Side-chain swaps in an antibody Fv against an Hsp90 activator homologue

A tyrosine on a helix stood out in this site, among charged side chains and proline-bearing loops. The target was an Activator of Hsp90 ATPase homologue 1/2-like C-terminal domain-containing protein from Nitrososphaerota, possibly a single domain of it. All structures and binding outcomes here were computed, and none was measured in an experiment.

Target sequence: MNDLEIRKIIEIDASPETVFKALSDPEEITQWFPDQAILEPKVGGKIKFTFFTKDVEPLDRDFFPEGEIVEFVPNKKLAYTWIPMGIPDFPRTIVTWNLEKIGQNKTRVTLTHSGFIGKPHELYKEHSYGWNYFTNRLIEYCNKK

Starting Fv: VH: QVQLQESGPGLVKPSETLSLTCTVSGFNVRYGSWHWVRQAPGKGLEWLGVINGDGLTDYNTPFTSRLTISVDTSKNQFSLKLSSVTAADTAVYYCARLLSLAYRHWGQGTLVTVSS VL: EIVLTQSPDFQSVTPKEKVTITCRASQSIGSRLHWYQQKPDQSPKLLIKHASQLESGIPSRFSGSGSGTDFTLTINSLEAEDAATYYCQQSGGDSYTFGQGTKLEIK

Predicted starting complex, target first:
Amino acid sequence: MNDLEIRKIIEIDASPETVFKALSDPEEITQWFPDQAILEPKVGGKIKFTFFTKDVEPLDRDFFPEGEIVEFVPNKKLAYTWIPMGIPDFPRTIVTWNLEKIGQNKTRVTLTHSGFIGKPHELYKEHSYGWNYFTNRLIEYCNKK
Amino acid sequence: QVQLQESGPGLVKPSETLSLTCTVSGFNVRYGSWHWVRQAPGKGLEWLGVINGDGLTDYNTPFTSRLTISVDTSKNQFSLKLSSVTAADTAVYYCARLLSLAYRHWGQGTLVTVSS
Amino acid sequence: EIVLTQSPDFQSVTPKEKVTITCRASQSIGSRLHWYQQKPDQSPKLLIKHASQLESGIPSRFSGSGSGTDFTLTINSLEAEDAATYYCQQSGGDSYTFGQGTKLEIK
């Protein structure tokens, strides 16, 4: 069984604590990522995000990923399952954020999104270019702090 | 408000290269899945291939030796080149955006005739 | 390659009638089947996504159903503007295939 994985590595001019809060605080995550968020910051906590697409506003709300936090290591690791509602037969995938301190005010962030098995590969590609967009927004958000 | 528009020569000689450009407005081409689909006169729709925002391509099998799709992020465009054309390549060519596995946005289409 | 076969190829229909168009996939594609309307000299227009999800802005007289290999597009109370060719398209495999089309004409 082939398991496809998205991997992005970025560097942010902020401490791991600042970056981790941007990833795990429901009030902060809506500043760069979903338009609306439920995020319970603990293992077993629920994730429910709402994304509006810029090109089909407000007529297309296809992106309602839901999930559960499966790893929560403060300032180091956040992982949760990811299943968009409204896309039938979407595989159960996992989003993982790993943070590494690489300077006094600099963090290396490794994003992986795994579990894209079966067909079609276009869901993997759609998420890959979406992560390019949103990881740039994370950088911008955190650097302004 | 995503809009796609095909451009390029409407007449191509046999054995030459068919070249088309799709101009995207209202959305950054880096973040999309961009497809070419054609329709021969009186026939159905045929998928040719895709380029995504990171430059990765996938081509329909019959076209893998003749088709090149590319993206130009500075112009917000993606392009098609189909080499060694014959009369069988006469068609309306559409550019389209795939979103959540369906083609929501289509260009208006451009007829390309392959003739001596 | 996944082949999509539509039925019928052509149908002449009276306004206000119910129209049913079928699409059969050569192998299971789950719910990865989408429906398009194409009027003469126009590009295709998305009607139904993921077998049964009505696209925003499409009249509610259009509906879709099915999963696996057998899919149906239904037009309840056909209107004159619905005269067009209808295509199914799959995204359940490594490529994107379209059905051969179903042309609807108004009597």
């Amino acid at each position: 069984m082939n398991d496809l994985e998205i991997r992005k590595i970025i560097e942010i001019d902020a401490s791991p604590e600042t970056v981790f809060k941007a990833l795990s605080d429901p009030e902060e995550i809506t500043q760069w990522f979903p338009d609306q968020a439920i995020l319970e910051p603990k293992v077993g906590g629920k994730i429910k995000f709402t994304f509006f697409t810029k090109d089909v506003e407000p007529l297309d709300r296809d992106f309602f990923p839901e999930g559960e936090i499966v790893e929560f290591v403060p300032n180091k690791k956040l992982a949760y399952t990811w299943i968009p509602m409204g896309i039938p037969d979407f595989p159960r995938t996992i989003v993982t954020w790993n943070l590494e301190k690489i300077g006094q005010n600099k963090t290396r962030v490794t994003l992986t999104h795994s579990g894209f098995i079966g067909k079609p590969h276009e869901l993997y590609k759609e998420h890959s270019y979406g992560w390019n967009y949103f990881t740039n927004r994370l950088i911008e958000y955190c650097n302004k702090k | 408000q995503v809009q796609l528009q095909e451009s390029g020569p409407g007449l191509v000689k046999p054995s030459e290269t068919l070249s088309l450009t799709c101009t995207v407005s209202g959305f950054n081409v880096r973040y999309g899945s961009w497809h070419w689909v054609r329709q021969a006169p009186g026939k159905g729709l045929e998928w040719l291939g895709v380029i995504n925002g990171d430059g990765l391509t996938d081509y329909n099998t019959p076209f893998t030796s003749r088709l090149t799709i590319s993206v130009d992020t500075s112009k917000n465009q993606f392009s098609l080149k189909l080499s060694s054309v014959t009369a069988a390549d006469t068609a309306v060519y559409y550019c389209a955006r795939l979103l959540s596995l369906a083609y929501r946005h289509w260009g208006q289409g451009t007829l390309v005739t392959v003739s001596s | 390659e996944i082949v999509l076969t539509q039925s019928p190829d052509f149908q002449s229909v009276t306004p206000k009638e119910k129209v049913t168009i079928t699409c059969r996939a050569s192998q299971s594609i789950g719910s990865r089947l989408h429906w398009y309307q194409q009027k003469p000299d126009q590009s295709p227009k998305l009607l139904i996504k993921h077998a049964s999800q009505l696209e925003s802005g499409i009249p509610s007289r259009f509906s879709g159903s099915g999963s696996g290999t057998d899919f149906t597009l239904t037009i309840n109370s056909l209107e004159a503007e619905d005269a067009a060719t209808y295509y199914c398209q799959q995204s359940g495999g490594d490529s994107y295939t379209f059905g051969q089309g179903t042309k609807l004409e108004i009597k």

HC and LC mark residues of the antibody's heavy and light chains, and residues without a chain label belong to the target. Numbering runs sequentially along each chain.

In the starting model, HC Tyr31 lay against that tyrosine, Tyr129, while HC Ser33 and HC Leu98 met Glu122. The light chain mainly covered the target loop from Gly86 to Asp89, also reaching Lys119 and Pro120. Each trial made one swap in the running best.

Trial 1. LC Arg32Leu, in CDR-L1, weakened the modelled interaction and was dropped. The arginine had hydrogen-bonded to the backbone of Pro88 and Asp89 and rested against Pro120. A leucine side chain cannot donate such bonds, which may explain the loss, but the variant could not be placed reliably on the target.

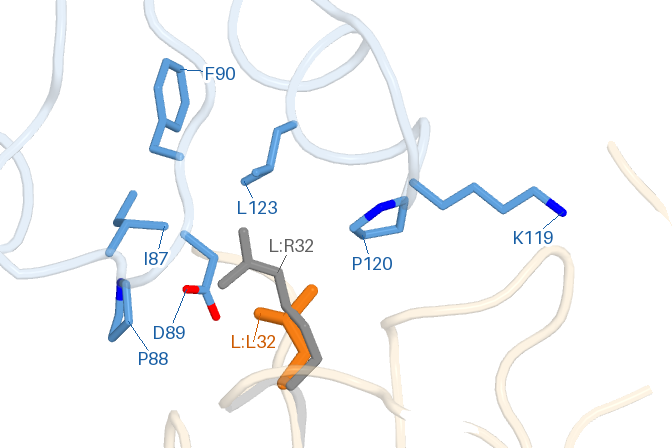
LC Arg32Leu laid onto the earlier design's pose, with the old side chain gray, the new one orange and target residues including Pro88, Asp89 and Pro120 blue. The close-ups each come from a single predicted structure, whose polar contacts are dashed; the text follows the consensus of the predictions, so the two can differ.

Trial 2. HC Arg104Lys, in CDR-H3, left predicted binding about the same, and the arginine stayed. It had formed a salt bridge with Asp60, whereas lysine only grazed Asp60 and Arg61. That bridge apparently contributed little.

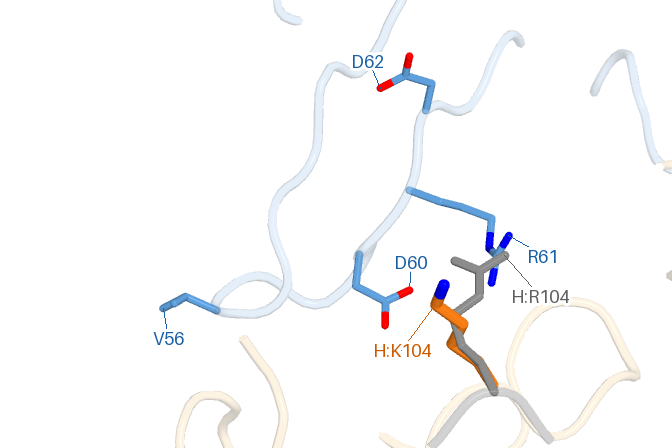
HC Arg104Lys beside target Asp60, Arg61 and Asp62.

Trial 3. With HC Ser100Glu, in CDR-H3, the Fv was predicted to bind more tightly and became the running best. Serine had offered only a backbone hydrogen bond to Glu126. Glutamate kept it, leaned against Ile87 and formed a salt bridge with Arg61. Its extra reach and negative charge probably let it engage a basic residue that serine had left unused.

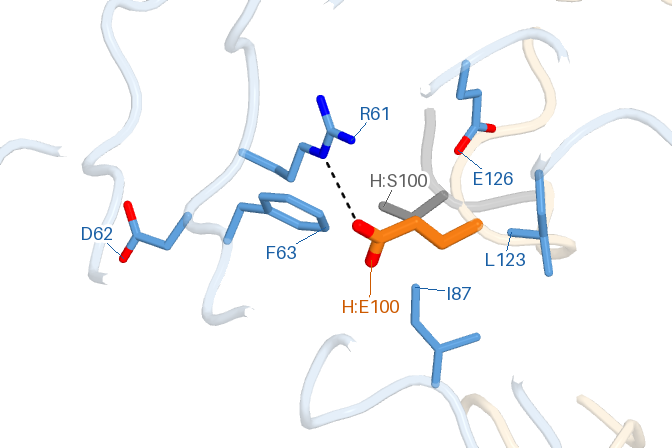
HC Ser100Glu among target Arg61, Ile87 and Glu126.

Trial 4. HC Asp58Tyr, in CDR-H2, was computed to be strongly unfavorable and was not kept. The aspartate had made no lasting contact with the target, and the variant gave no trustworthy binding geometry. The contacts therefore did not explain the loss.

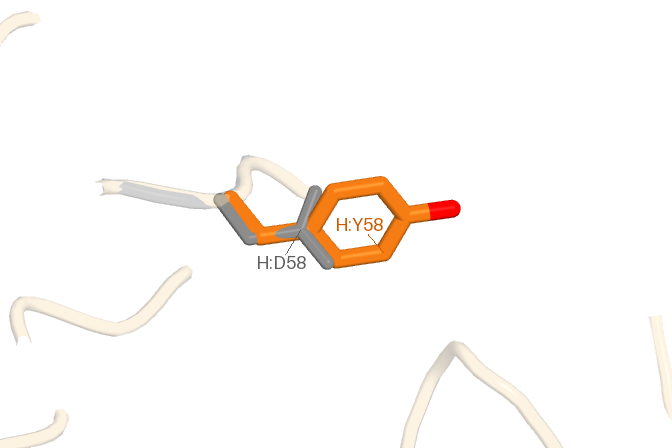
HC Asp58Tyr laid onto the earlier design's pose, with no target residue near enough to be drawn.

Trial 5. After HC Glu100Thr, the modelled interaction got weaker, so glutamate remained. Threonine preserved the backbone bond to Glu126 and the contact with Ile87, and it both touched and hydrogen-bonded to Arg61. The salt bridge was gone, suggesting that a neutral hydroxyl was a poorer partner for that arginine than a carboxylate.

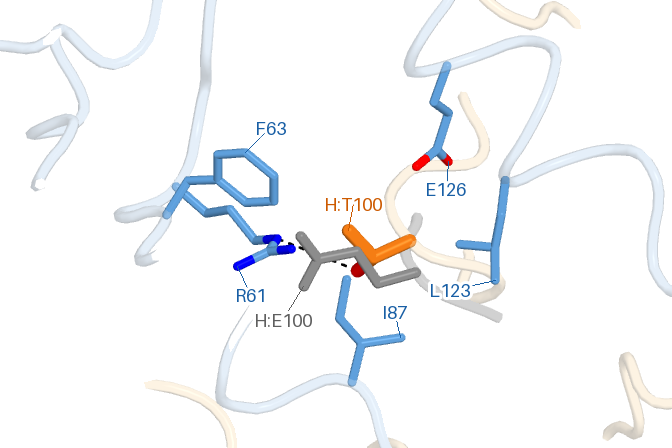
HC Glu100Thr with target Arg61, Ile87 and Glu126.

Trial 6. LC His50Leu, in CDR-L2, gave a variant predicted to bind far more weakly, and it was set aside. Histidine had sat against Pro88, while the leucine variant had no dependable placement. Flat rings often pair well with proline, so a branched aliphatic group may have been the wrong shape.

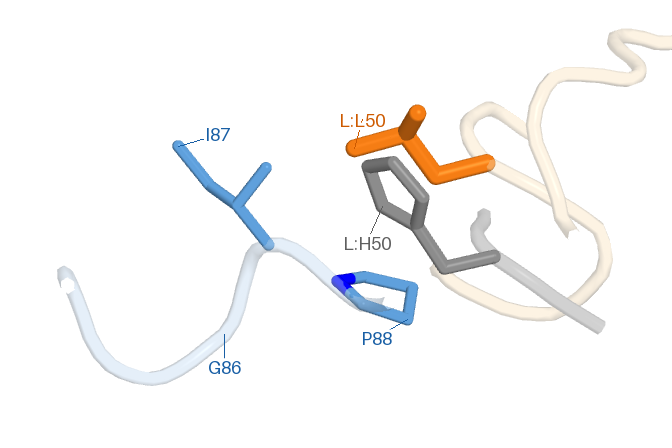
LC His50Leu next to target Gly86, Ile87 and Pro88.

Trial 7. HC Asn52Tyr, in CDR-H2, made the modelled interaction much stronger and was carried forward. Asparagine had only brushed Glu122, Lys125 and Tyr129. Tyrosine settled against Glu122 and Lys125, plausibly because a broad ring can cover the aliphatic stems of these helical side chains. Elsewhere, HC Glu100 gained packing against Arg61, and Lys119 switched its salt bridge from LC Asp94 to HC Asp58. HC Leu101 left Pro120, and LC Arg32 lost a hydrogen bond to the Lys119 backbone. Some of the gain may have come from this wider resettling.

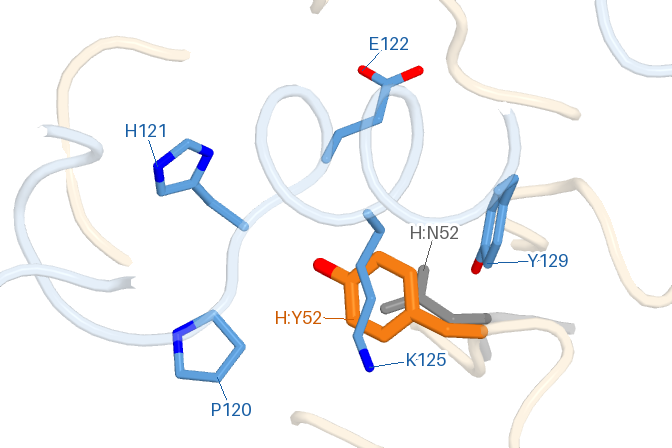
HC Asn52Tyr with target Glu122, Lys125 and Tyr129.

Trial 8. LC Arg32Thr was computed to be unfavorable, and the running best stood. Arginine by then hydrogen-bonded to the backbone of Asp89, and threonine also bonded to that residue, through both its backbone and its side chain. However, Lys119 lost its salt bridge to HC Asp58 and its contact with LC Asp94, so the cost may have arisen away from the swap.

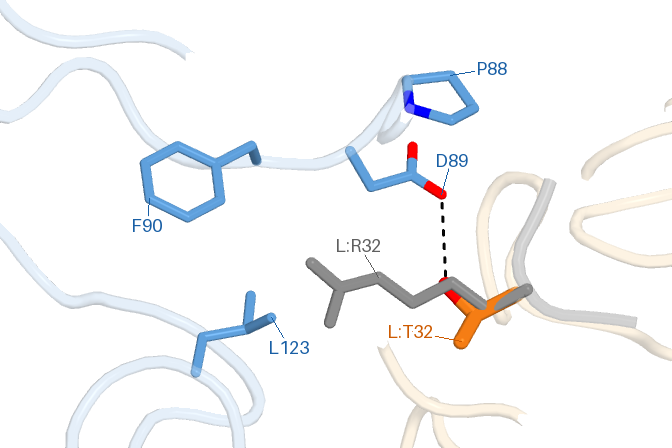
LC Arg32Thr near target Pro88, Asp89 and Phe90.

Trial 9. Predicted binding was essentially unchanged by HC Leu56Glu, in CDR-H2, and leucine was retained. It had lain against Pro120 and Lys125. Glutamate instead hydrogen-bonded to His121 and formed a salt bridge with Lys125, while HC Glu100 lost its packing against Arg61. The new polar contacts seemed merely to offset the lost packing.

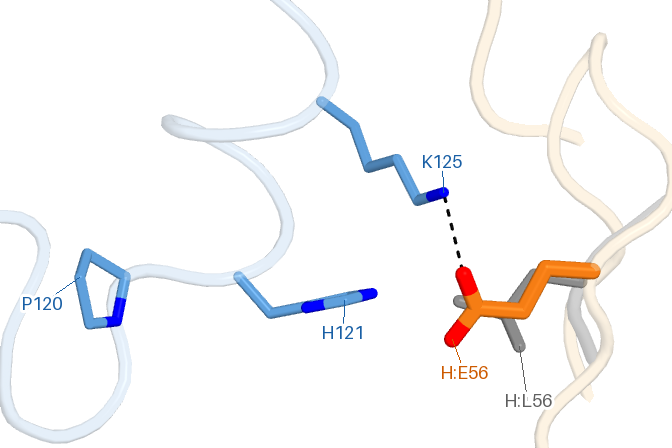
HC Leu56Glu beside target Pro120, His121 and Lys125.

Trial 10. HC Phe27Gly, in CDR-H1, led to weaker predicted binding and was discarded. The phenyl ring had covered Val56, Pro58 and Asp60 in a target loop, where glycine made no persistent contact. HC Tyr31 also came away from Glu57, and the bridge from HC Asp58 to Lys119 broke. The ring probably helped seat CDR-H1 on that loop.

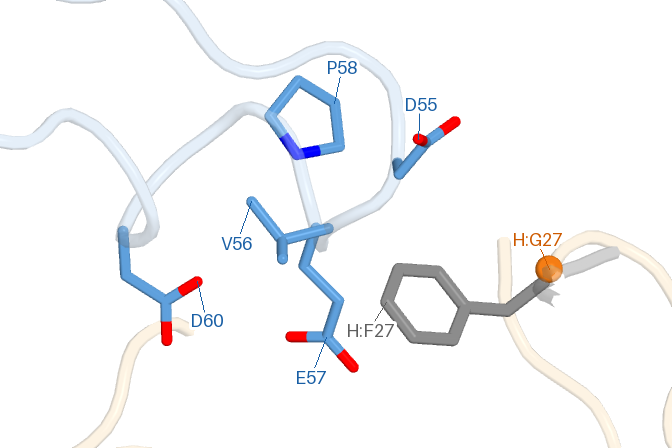
HC Phe27Gly with target Val56, Glu57, Pro58 and Asp60.

Trial 11. For HC Leu99Phe, in CDR-H3, the computed effect was unfavorable, so leucine stayed. Leucine had rested on Arg61, whereas phenylalanine lay against Asp60 and Glu126. HC Arg104 recovered its Asp60 salt bridge, which had lapsed in the running best, but HC Phe27 lost contact with Asp60. A bulky nonpolar ring may have been poorly suited to these acidic neighbours.

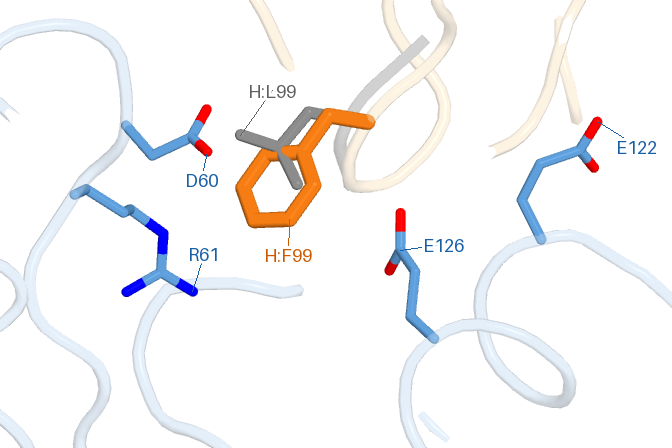
HC Leu99Phe among target Asp60, Arg61 and Glu126.

Trial 12. HC Gly53Met, in CDR-H2, weakened the modelled interaction sharply and was rejected. Glycine had made a backbone hydrogen bond to Tyr129. Methionine lost it, although it touched Lys125, Glu126 and Tyr129, and HC Asp54 gained packing against Lys125. The likely reading was that a side chain here prevented the backbone's close approach to Tyr129, and added contact could not compensate.

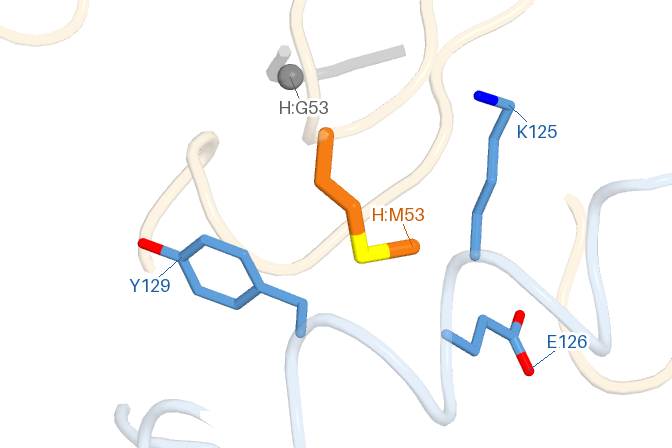
HC Gly53Met with target Lys125, Glu126 and Tyr129.

Trial 13. With LC Asp94Val, in CDR-L3, the Fv was predicted to bind more weakly, and the swap was dropped. Aspartate had still touched Lys119, while valine held no stable contact. Even without a salt bridge, a negative charge near that lysine may have helped.

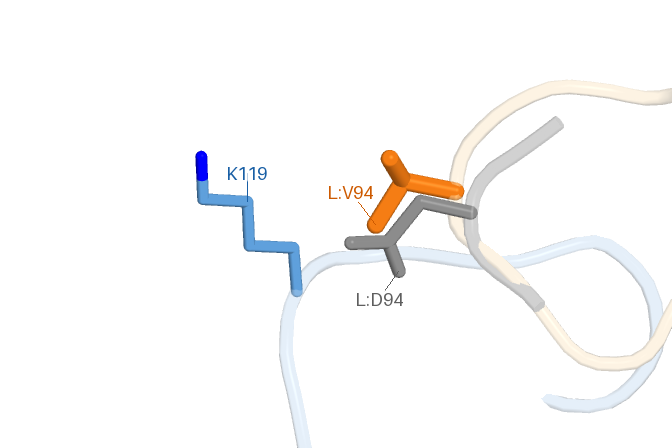
LC Asp94Val and target Lys119.

Trial 14. LC Arg32Lys made the modelled interaction weaker, leaving arginine in place. Lysine kept the charge but scarcely reached Asp89 and lost the hydrogen bond to its backbone. Together with the leucine and threonine results, this suggested that the position depended on arginine's reach and guanidinium group, beyond charge alone.

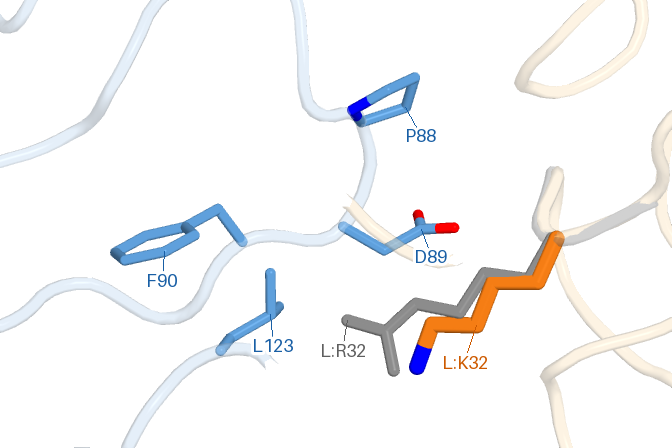
LC Arg32Lys near target Pro88, Asp89 and Phe90.

Trial 15. LC Ser31Trp, in CDR-L1, was computed to be unfavorable and was not adopted. Tryptophan kept serine's contact with Pro88 and its backbone hydrogen bond to Asp89, and added packing against Asp89. Nothing in these contacts accounted for the decline.

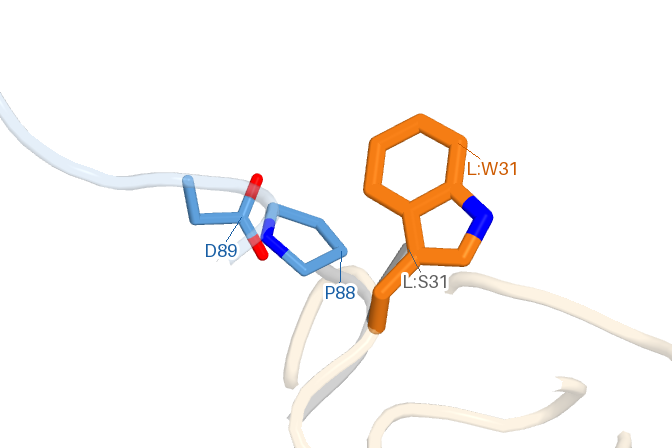
LC Ser31Trp beside target Pro88 and Asp89.

Trial 16. HC Leu99Tyr lowered the predicted binding strength, and leucine again remained. Like phenylalanine, tyrosine exchanged Arg61 for Asp60 and Glu126, and HC Phe27 lost its contact with Asp60. Both the tyrosine and HC Arg104 hydrogen-bonded to the Asp60 backbone, and HC Arg104 regained its salt bridge. Since neither aromatic residue helped, the packing they both disturbed probably mattered more than these added bonds.

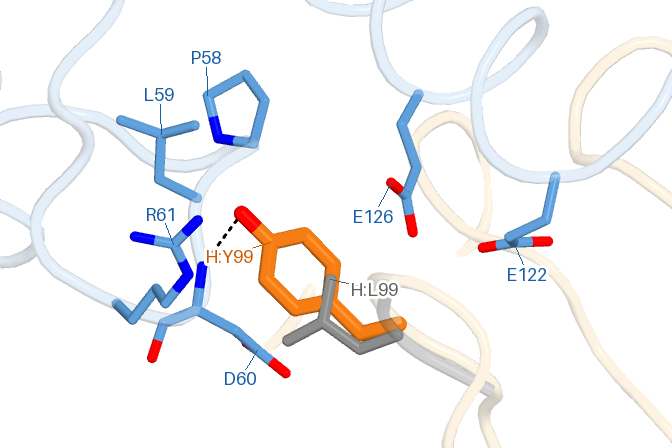
HC Leu99Tyr among target Asp60, Arg61 and Glu126.

Trial 17. HC Asp58Tyr, made on the current running best, was computed to be favorable and was kept. It traded the aspartate's salt bridge with Lys119 for a hydrogen bond to His121. The same swap had been strongly unfavorable in the trial 4 prediction, and the two backgrounds differed only by HC Asn52Tyr. That change had presumably reseated CDR-H2 so that the longer side chain could reach His121.

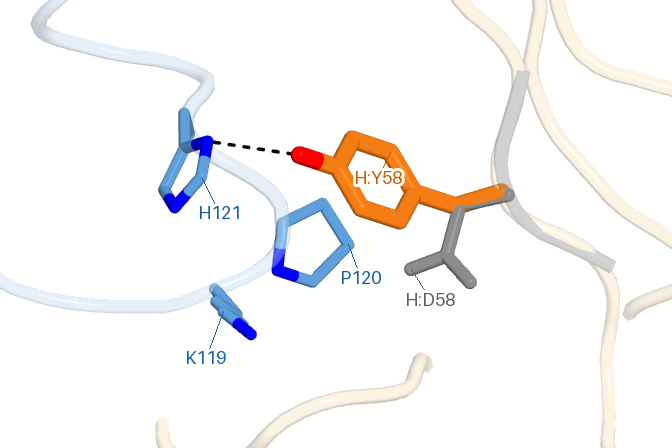
HC Asp58Tyr with target Lys119, Pro120 and His121.

The best design overall combined HC Ser100Glu, HC Asn52Tyr and HC Asp58Tyr. It was predicted to bind far more tightly than the start, and its interface was modelled with confidence.

Final Fv: VH: QVQLQESGPGLVKPSETLSLTCTVSGFNVRYGSWHWVRQAPGKGLEWLGVIYGDGLTYYNTPFTSRLTISVDTSKNQFSLKLSSVTAADTAVYYCARLLELAYRHWGQGTLVTVSS VL: EIVLTQSPDFQSVTPKEKVTITCRASQSIGSRLHWYQQKPDQSPKLLIKHASQLESGIPSRFSGSGSGTDFTLTINSLEAEDAATYYCQQSGGDSYTFGQGTKLEIK

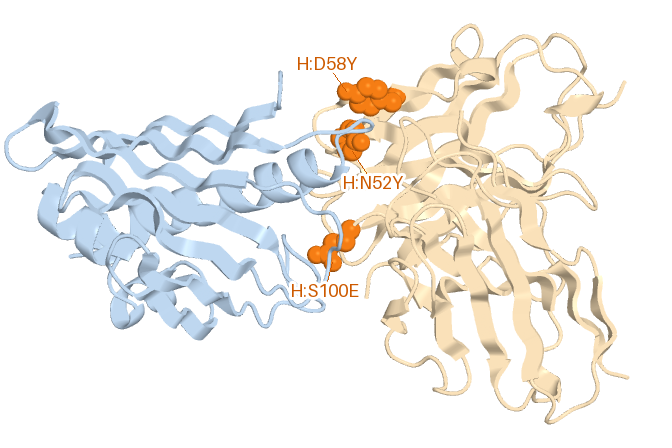
The whole final complex, with the target pale blue, the Fv pale orange and the side chains that differ from the start as orange spheres.

Against this target, the predictions favored a heavy chain fitted closely to the helix from Glu122 to Tyr129. That meant tyrosine at HC 52 against Glu122 and Lys125, and glycine at HC 53 for a backbone bond to Tyr129. Tyrosine at HC 58, facing His121, helped only with HC Tyr52 present. Along the loop from Val56 to Arg61, they favored glutamate at HC 100 to pair with Arg61, leucine at HC 99 beside it, and a phenyl ring at HC 27. On the light chain, the preferred residues were arginine at LC 32 for the Asp89 backbone, histidine at LC 50 and a small serine at LC 31 against Pro88, and aspartate at LC 94 near Lys119.

Glutamate at HC 56 and lysine at HC 104 were tolerated without gain. The predictions disfavored added bulk at HC 53, HC 99 and LC 31, even where it brought more contact. They also went against removing the rings at HC 27 and LC 50, neutralizing the acids at HC 100 and LC 94, and every replacement tried for LC Arg32.